# A helical minibinder against a Pseudomonas DUF669 protein

The starting design is a 75-residue helical minibinder that lays its fourth helix across the strands of a DUF669 domain-containing protein from Pseudomonas. All structures and binding effects here are computed, not measured, and may be mistaken.

Target: MKNNATGRFKWKVGAQAFESTDLGFVADDQSEDFVVQARSTASDGVDVELTLYIPERDPQRKKYTYGSHDEYQASVHYTVGGRPNSWQGGYVVREAADFSSSDPGIWRVKLIFGIEVALNGGVISIKGEGDVKGAAPWGKTLRKRFPSKPKRKPLPPG

Starting binder: MESPAERFRREIEGMSPQEKADAINAFLNDHGDPESLVALAPFARFRLVYRVLFFFAVKKNEEARERFREAVDAV

A model of the two together, with the target as the first chain:
């Protein structure tokens, strides 16, 4: 499942800017969930990774805000030197998505995010955006462990 | 002898699904090895926990991912 995803992510951690074309896009075979990963290296040589979990491939919701307690909440890790740091605030916006094909290899999603994580004894803000195309299936079957919810009207942006 | 993950699993058994998910997330920050993921797979019956386990599993090599997936399928 390595390097089958294409696209570009950009984000800032304080004044430091990151850009990545080293992406992952993984579609879960037991749910409608997917994960997007963007990897880079900081100026001090430490590897970093954003991992964004969206609980619905065809979500009724465009914006996911930290602090939701329902089963369909998004989640974000910011990994520094191999140590994941869970978000403790912020949002992820699914700006655009195309999951209409039967071939996950041409699925595409565009994300915009602004998150907060605890790092180095403080709280840091990470803001960015990106797009990715080419999901890899997680497993070999499309059986669902968690049935899809009935479709609802999409929530307004923001 | 009981592994750290097996002990942890027993310790959180009575927690709500959200509490389990939070505890597992914190545990896996320091114990994110494939064996720990497999030991916690029984809790994948809860969607909130499954997403945490998947989150850590997706970061592993293909062999470890397959081990985790098989453990979840057996639940």
């Amino acid at each position: 499942m390595k390097n089958n995803a294409t696209g570009r992510f950009k984000w800032k951690v304080g004044a430091q800017a990151f850009e990545s074309t080293d992406l992952g896009f993984v579609a879960d075979d037991q749910s409608e969930d997917f994960v997007v990963q963007a990897r880079s290296t900081a100026s001090d040589g430490v590897d970093v990774e954003l991992t964004l979990y969206i609980p619905e491939r065809d979500p009724q919701r465009k914006k996911y805000t930290y602090g939701s307690h329902d089963e369909y909440q998004a989640s974000v890790h910011y990994t520094v030197g191999g140590r994941p740091n869970s978000w403790q605030g912020g949002y992820v916006v699914r700006e655009a998505a195309d999951f209409s094909s039967s071939d996950p290899g041409i699925w595409r999603v565009k994300l915009i995010f602004g998150i907060e994580v605890a790092l180095n004894g403080g709280v840091i803000s990470i803001k960015g955006e990106g797009d990715v195309k080419g999901a890899a299936p997680w497993g070999k079957t499309l059986r669902k462990r968690f049935p899809s919810k009935p479709k609802r009207k999409p929530l307004p942006p923001g | 002898m009981e592994s750290p993950a097996e002990r942890f699993r027993r310790e959180i058994e009575g927690m709500s699904p959200q509490e389990k998910a939070d505890a597992i997330n914190a545990f896996l920050n320091d114990h994110g090895d494939p064996e720990s993921l497999v030991a916690l797979a029984p809790f994948a019956r809860f969607r909130l926990v499954y997403r945490v386990l998947f989150f850590f599993a997706v970061k592993k090599n293909e062999e470890a991912r397959e081990r985790f997936r098989e453990a979840v399928d057996a639940v």

On binder helix 4, Arg47 forms a salt bridge with target Asp33, Tyr50 hydrogen-bonds to Asp28, Phe54 covers Val26, Val35, Tyr53 and Trp138, and Phe55 lies over Thr51, Tyr53 and His77. Helix 5 gathers around target Trp138, while on helix 2, Asp30 pairs with target Arg83. Each step makes swaps in the best design so far, the parent.

## S3T + A39V

Predicted binding after S3T + A39V is stronger. Neither binder position, in the opening loop and helix 3 respectively, touches the target steadily before or after. Elsewhere, binder Tyr50 gains contact with target Gln30, and Arg51 a salt bridge to Asp33. The effect is presumably indirect, and both swaps are carried forward.

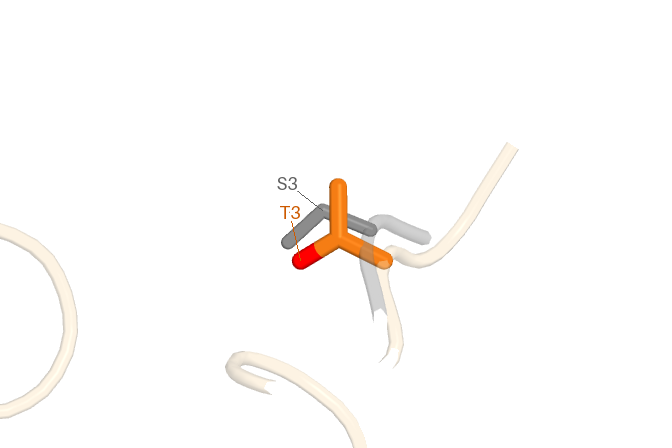
S3T, with the old side chain gray and the new one orange; target residues, blue in these close-ups, are too distant to appear. The close-ups each come from a single predicted structure, whose polar contacts are dashed; only those that persist from model to model count as bonds in the text.

## R51E + F56Y

For R51E + F56Y, the computed change in binding is a large decrease, with no reliable pose. Binder Arg51 pairs with target Asp33 and leans on Tyr53, so glutamate probably turns attraction into repulsion. Its helix 4 neighbor Phe56 has no steady contact in this parent, though its swap may contribute.

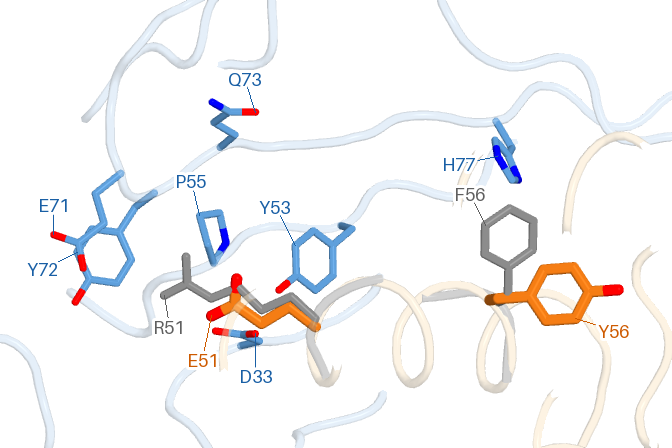
R51E + F56Y overlaid on the parent's pose, near target Asp33, Tyr53 and His77.

## Y50F + E62Q

Adding Y50F + E62Q should make binding much weaker, and the variant cannot be placed confidently. Phenylalanine keeps the ring of binder Tyr50 but lacks the hydroxyl for bonding to target Asp28. That is the likelier cause, since Glu62 on helix 5 makes no steady contact.

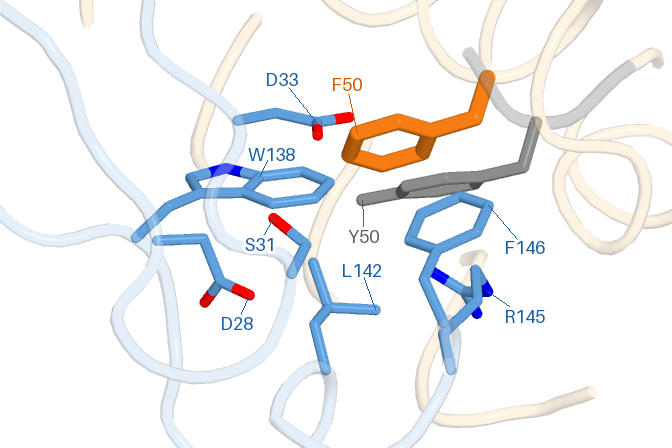
Y50F beside target Asp28, Ser31 and Phe146.

## R47Y + Y50R + F68I

Under R47Y + Y50R + F68I, predicted affinity falls sharply and the pose becomes uncertain. In the parent, binder Arg47 rests on target Phe146, Tyr50 bonds to Asp28, and Phe68 meets Trp138. Arginine could in principle pair with Asp28, but it cannot reproduce tyrosine's ring. Any of these swaps could be responsible.

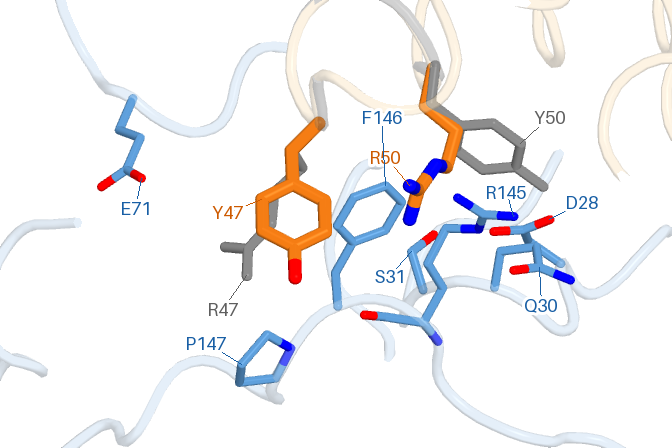
R47Y + Y50R overlaid on the parent's pose, near target Asp28, Gln30 and Phe146.

## F46Y + R47F + F55Y

The F46Y + R47F + F55Y variant is predicted to be far less able to bind, with no settled placement. Binder Phe46, in the loop before helix 4, grazes target Phe146, which Arg47 also contacts. Phe55 sits against target Thr51, Tyr53 and His77, where an added hydroxyl may not fit. Losing the charge at 47 could matter too.

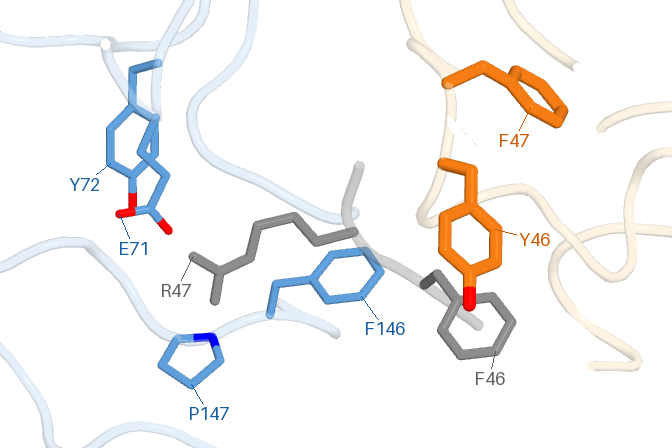
R47F + F46Y overlaid on the parent's pose, near target Glu71, Tyr72 and Phe146.

## F55L + R65K

In the model, F55L + R65K appears to compromise binding severely, leaving no trustworthy pose. Both swaps look conservative, but leucine lacks the flat face that binder Phe55 offers target Tyr53 and His77. Lysine likewise lacks the planar guanidinium of binder Arg65, which lies against target Trp138.

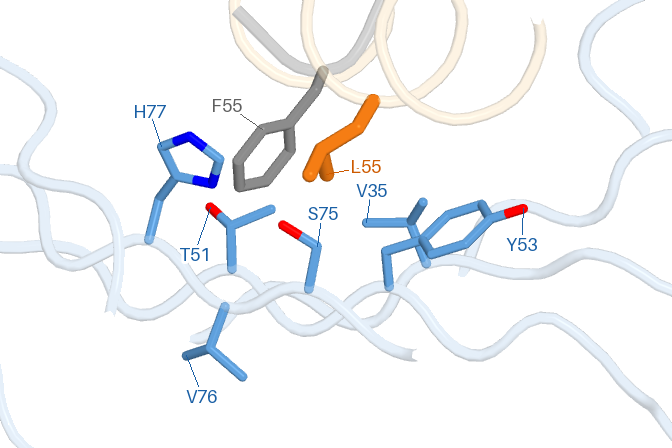
F55L among target Thr51, Tyr53 and His77.

## N25L + V52T + F54R

Binding after N25L + V52T + F54R is predicted to be stronger. Binder Asn25 has no steady contact in the parent, whereas Leu25 reaches target His77, Pro84 and Ser86. Thr52 newly brushes His77. Arg54 gives up phenylalanine's contact with target Val35, keeps Trp138 and forms a salt bridge with Asp28.

Arginine plausibly suits a spot between an acid and an indole, though no swap is isolated here. All three pass into the new parent.

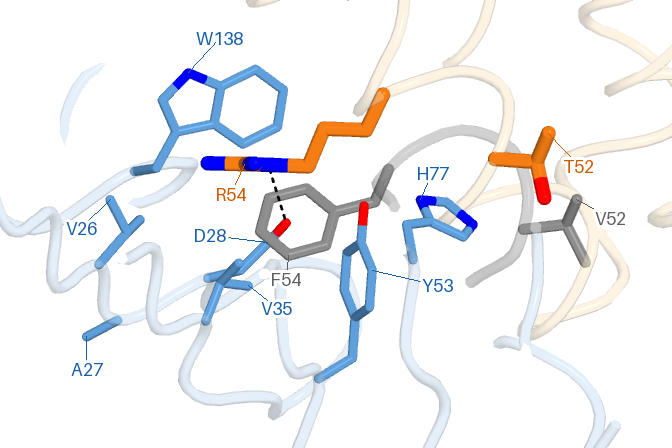
F54R + V52T near target Asp28, Val35, His77 and Trp138.

## R45F + F55S

The prediction for R45F + F55S is a steep decrease in binding, without a dependable pose. Binder Arg45 on helix 3 only skims target Pro156. Phe55 now lies against target His77 and Pro84, and small, polar serine would leave that surface uncovered, making it the likelier cause.

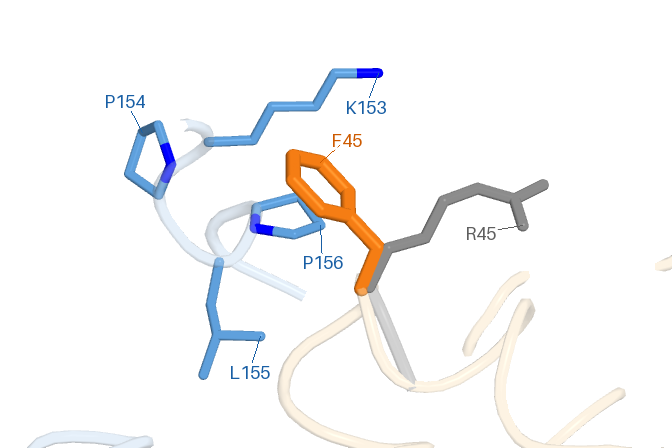
R45F overlaid on the parent's pose, near target Leu155 and Pro156.

## Y50N + R54N

Adding Y50N + R54N should weaken binding greatly, and no clear docking emerges. Binder Tyr50 and Arg54 both engage target Asp28, with Tyr50 also against Gln30 and Ser31, and Arg54 against Trp138. Asparagine can donate hydrogen bonds but is probably too short to replace either.

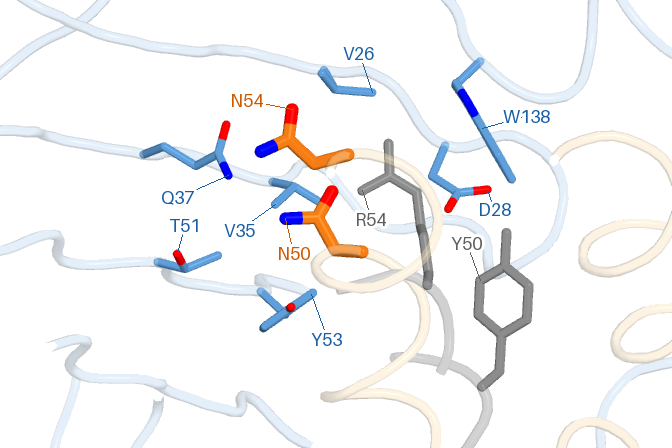
Y50N + R54N overlaid on the parent's pose, near target Asp28, Val35 and Trp138.

## R51M + F55A + K59Q

Under R51M + F55A + K59Q, computed affinity drops a long way, and the placement is unreliable. Binder Arg51 pairs with target Asp33 and hydrogen-bonds to Ser75 and the Gln73 backbone, which methionine's side chain cannot match. Alanine removes the Phe55 ring from target His77 and Pro84. Binder Lys59 has only a glancing contact with target Glu49.

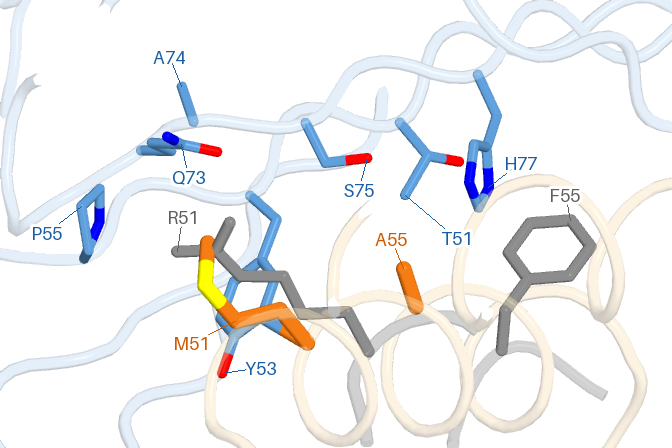
R51M + F55A near target Tyr53, Gln73, Ser75 and His77.

## Q18V + F55L

The Q18V + F55L variant is expected to bind far less well, and its position is unresolved. Binder Gln18 on helix 2 is only marginally in reach of target Tyr66. F55L has now accompanied a large loss with different partners, suggesting that hydrophobicity alone is insufficient beside target His77 and Pro84.

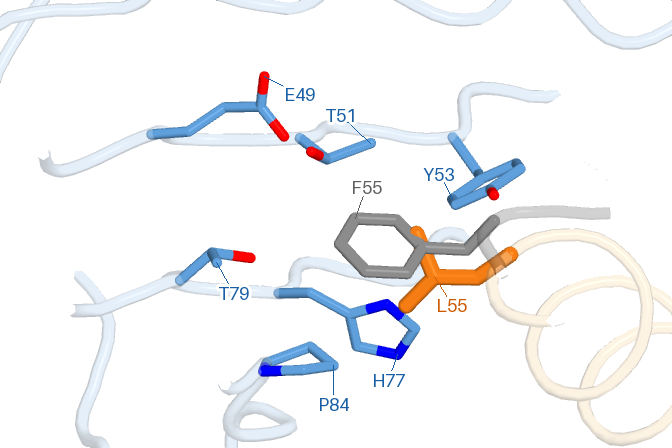
F55L near target Thr51, His77 and Pro84.

## P17T + N29V + R45I

As modelled, P17T + N29V + R45I appears to damage binding badly, with no credible pose. Binder Pro17 touches target Gly158, and Arg45 grazes Pro156. Binder Asn29 lies against target Arg83 and Pro84 and hydrogen-bonds to the latter's backbone. Valine cannot offer that side-chain bond and is less comfortable in a helix, but the blame may be shared.

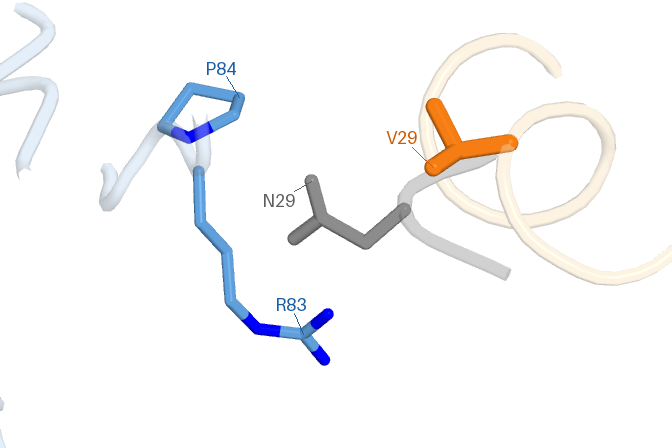
N29V overlaid on the parent's pose, beside target Arg83 and Pro84.

## Y50I + R54L

Predicted binding after Y50I + R54L is much weaker, and the complex is poorly defined. These aliphatic side chains leave target Asp28 without its polar partners, binder Tyr50 and Arg54. Earlier parents manage with phenylalanine at 54, so losing that charge may not be the whole explanation.

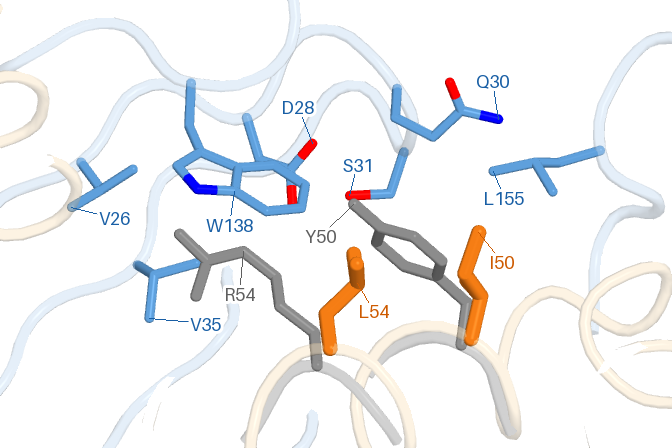
Y50I + R54L overlaid on the parent's pose, near target Asp28, Gln30 and Trp138.

## L25D + Y50R

For L25D + Y50R, the model gives a large decrease in binding and no firm pose. Aspartate puts a charge where binder Leu25 meets target His77 and Pro84. Arginine again displaces Tyr50 from target Asp28, Gln30 and Ser31, and may also repel the neighboring binder arginines.

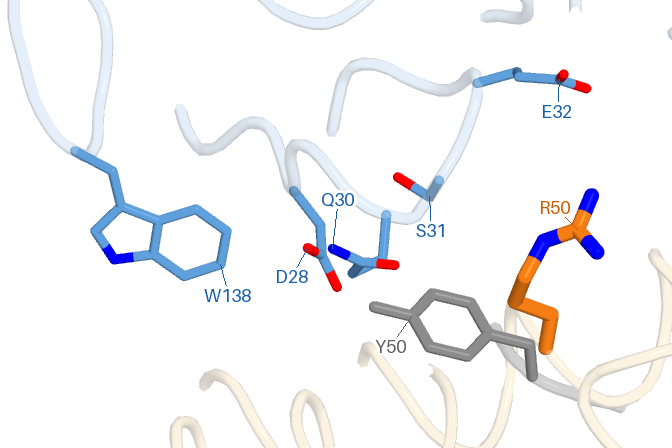
Y50R beside target Asp28, Gln30 and Ser31.

## H31N + K60W

Adding H31N + K60W should make binding tighter. Neither binder position, on helices 2 and 4 respectively, holds a steady target contact before or after. The adjacent Lys59 gains a hydrogen bond to the target Gly82 backbone, perhaps through a small adjustment of helix 4, though the contacts do not show why. Both swaps are kept.

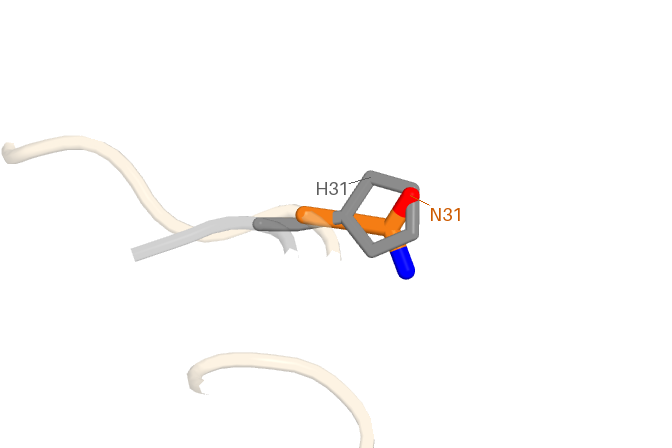
H31N, with no target residue close enough to draw.

## P42E + K59L

Under P42E + K59L, predicted affinity moves downward. Binder position 42 on helix 3 has no steady contact either way. Leu59 loses lysine's hydrogen bond to the target Gly82 backbone and merely brushes that residue. Binder Phe55 picks up target Thr79, apparently too little to compensate, so the parent stays.

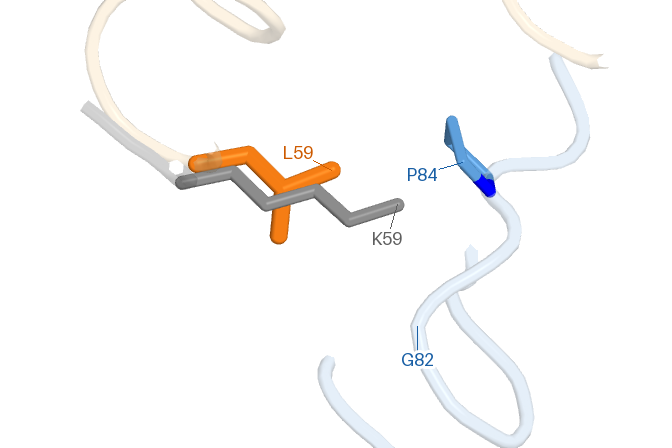
K59L near target Gly82 and Pro84.

## P17D + R47E + R54L

The P17D + R47E + R54L variant is predicted to be much less able to bind, with no convincing placement. Binder Arg47 now pairs with target Asp33 and bonds to the Ser31 backbone. Glutamate would probably repel Asp33, even if it relieves the like-charge approach to target Arg57. Leu54 forfeits the bridge to target Asp28, and Asp17 replaces the proline against Gly158.

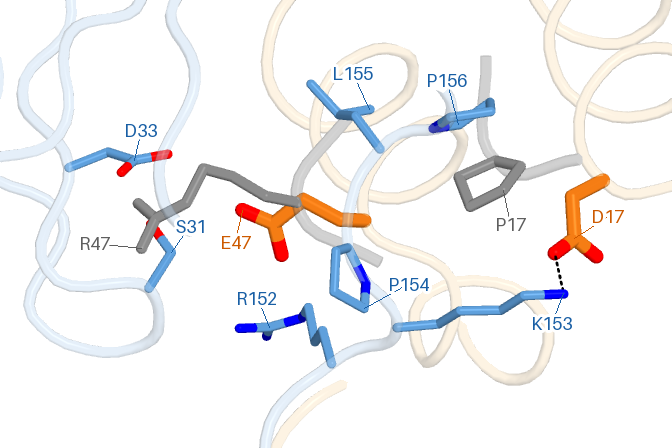
R47E + P17D near target Ser31, Asp33 and Pro156.

## R47K + L48K + E70A

In the prediction, R47K + L48K + E70A appears to compromise binding, and the pose shifts. Binder Lys47 keeps the links to target Asp33 and Ser31 and adds Phe146 and Glu71, but loses the backbone bond to Pro156. Binder Leu48 rests on target Gln73 and Gly158, whereas Lys48 only grazes Ser68. Position 70 on helix 5 has no steady contact either way. Losing hold of the target's C-terminal tail may explain the decline.

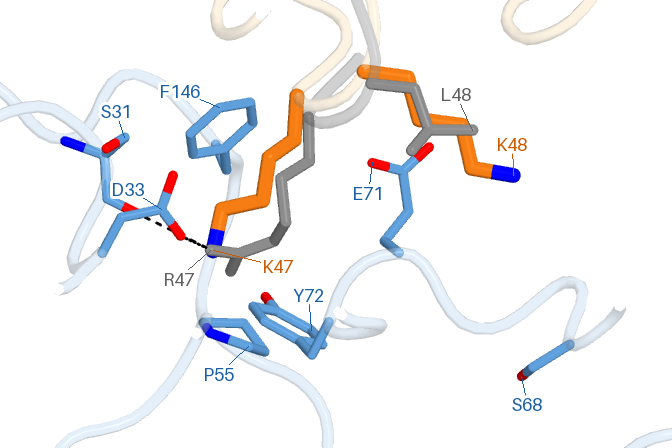
R47K + L48K near target Ser31, Asp33, Ser68 and Glu71.

## The resulting design

The best design carries S3T + N25L + H31N + A39V + V52T + F54R + K60W. It is predicted to bind far better than the start, with a confidently modelled interface.

Final binder: METPAERFRREIEGMSPQEKADAILAFLNDNGDPESLVVLAPFARFRLVYRTLRFFAVKWNEEARERFREAVDAV

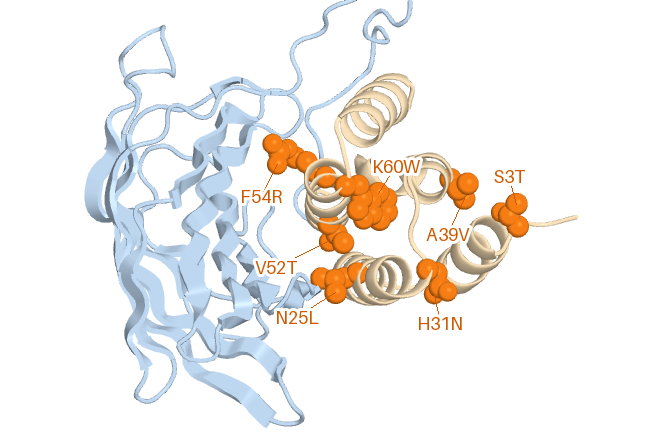
The final complex, with the target pale blue, the binder pale orange and side chains that differ from the start as orange spheres.

## What this target wants

The predictions favor a binder whose helix 4 meets the target's exposed acids with long hydrogen-bond donors: Tyr50 and Arg54 for Asp28, and Arg47 and Arg51 for Asp33. Lysine at 47 preserves the salt bridge, though in a variant predicted to bind less well.

They also favor phenylalanine at binder position 55, over target Thr51, His77 and Pro84. Every variant replacing Phe55 or Tyr50, even conservatively, loses a reliable pose, although each also carries other swaps.

Around this core, binder Arg54, Val58, Phe68 and Arg69 surround target Trp138. Binder Asn29, Asp30 and Lys59 supply polar contacts to the target's Gly82 to Pro84 stretch, while nonpolar Pro17 and Leu48 meet its tail. Leu25 arrives with a predicted gain but is not among the final design's main contacts.

The predictions argue against acids at binder positions 47 and 51, short or aliphatic side chains at 50 and 54, and smaller or hydroxyl-bearing replacements at 55. They favor keeping those anchors and exploring positions outside the interface, where swaps can accompany better contacts elsewhere.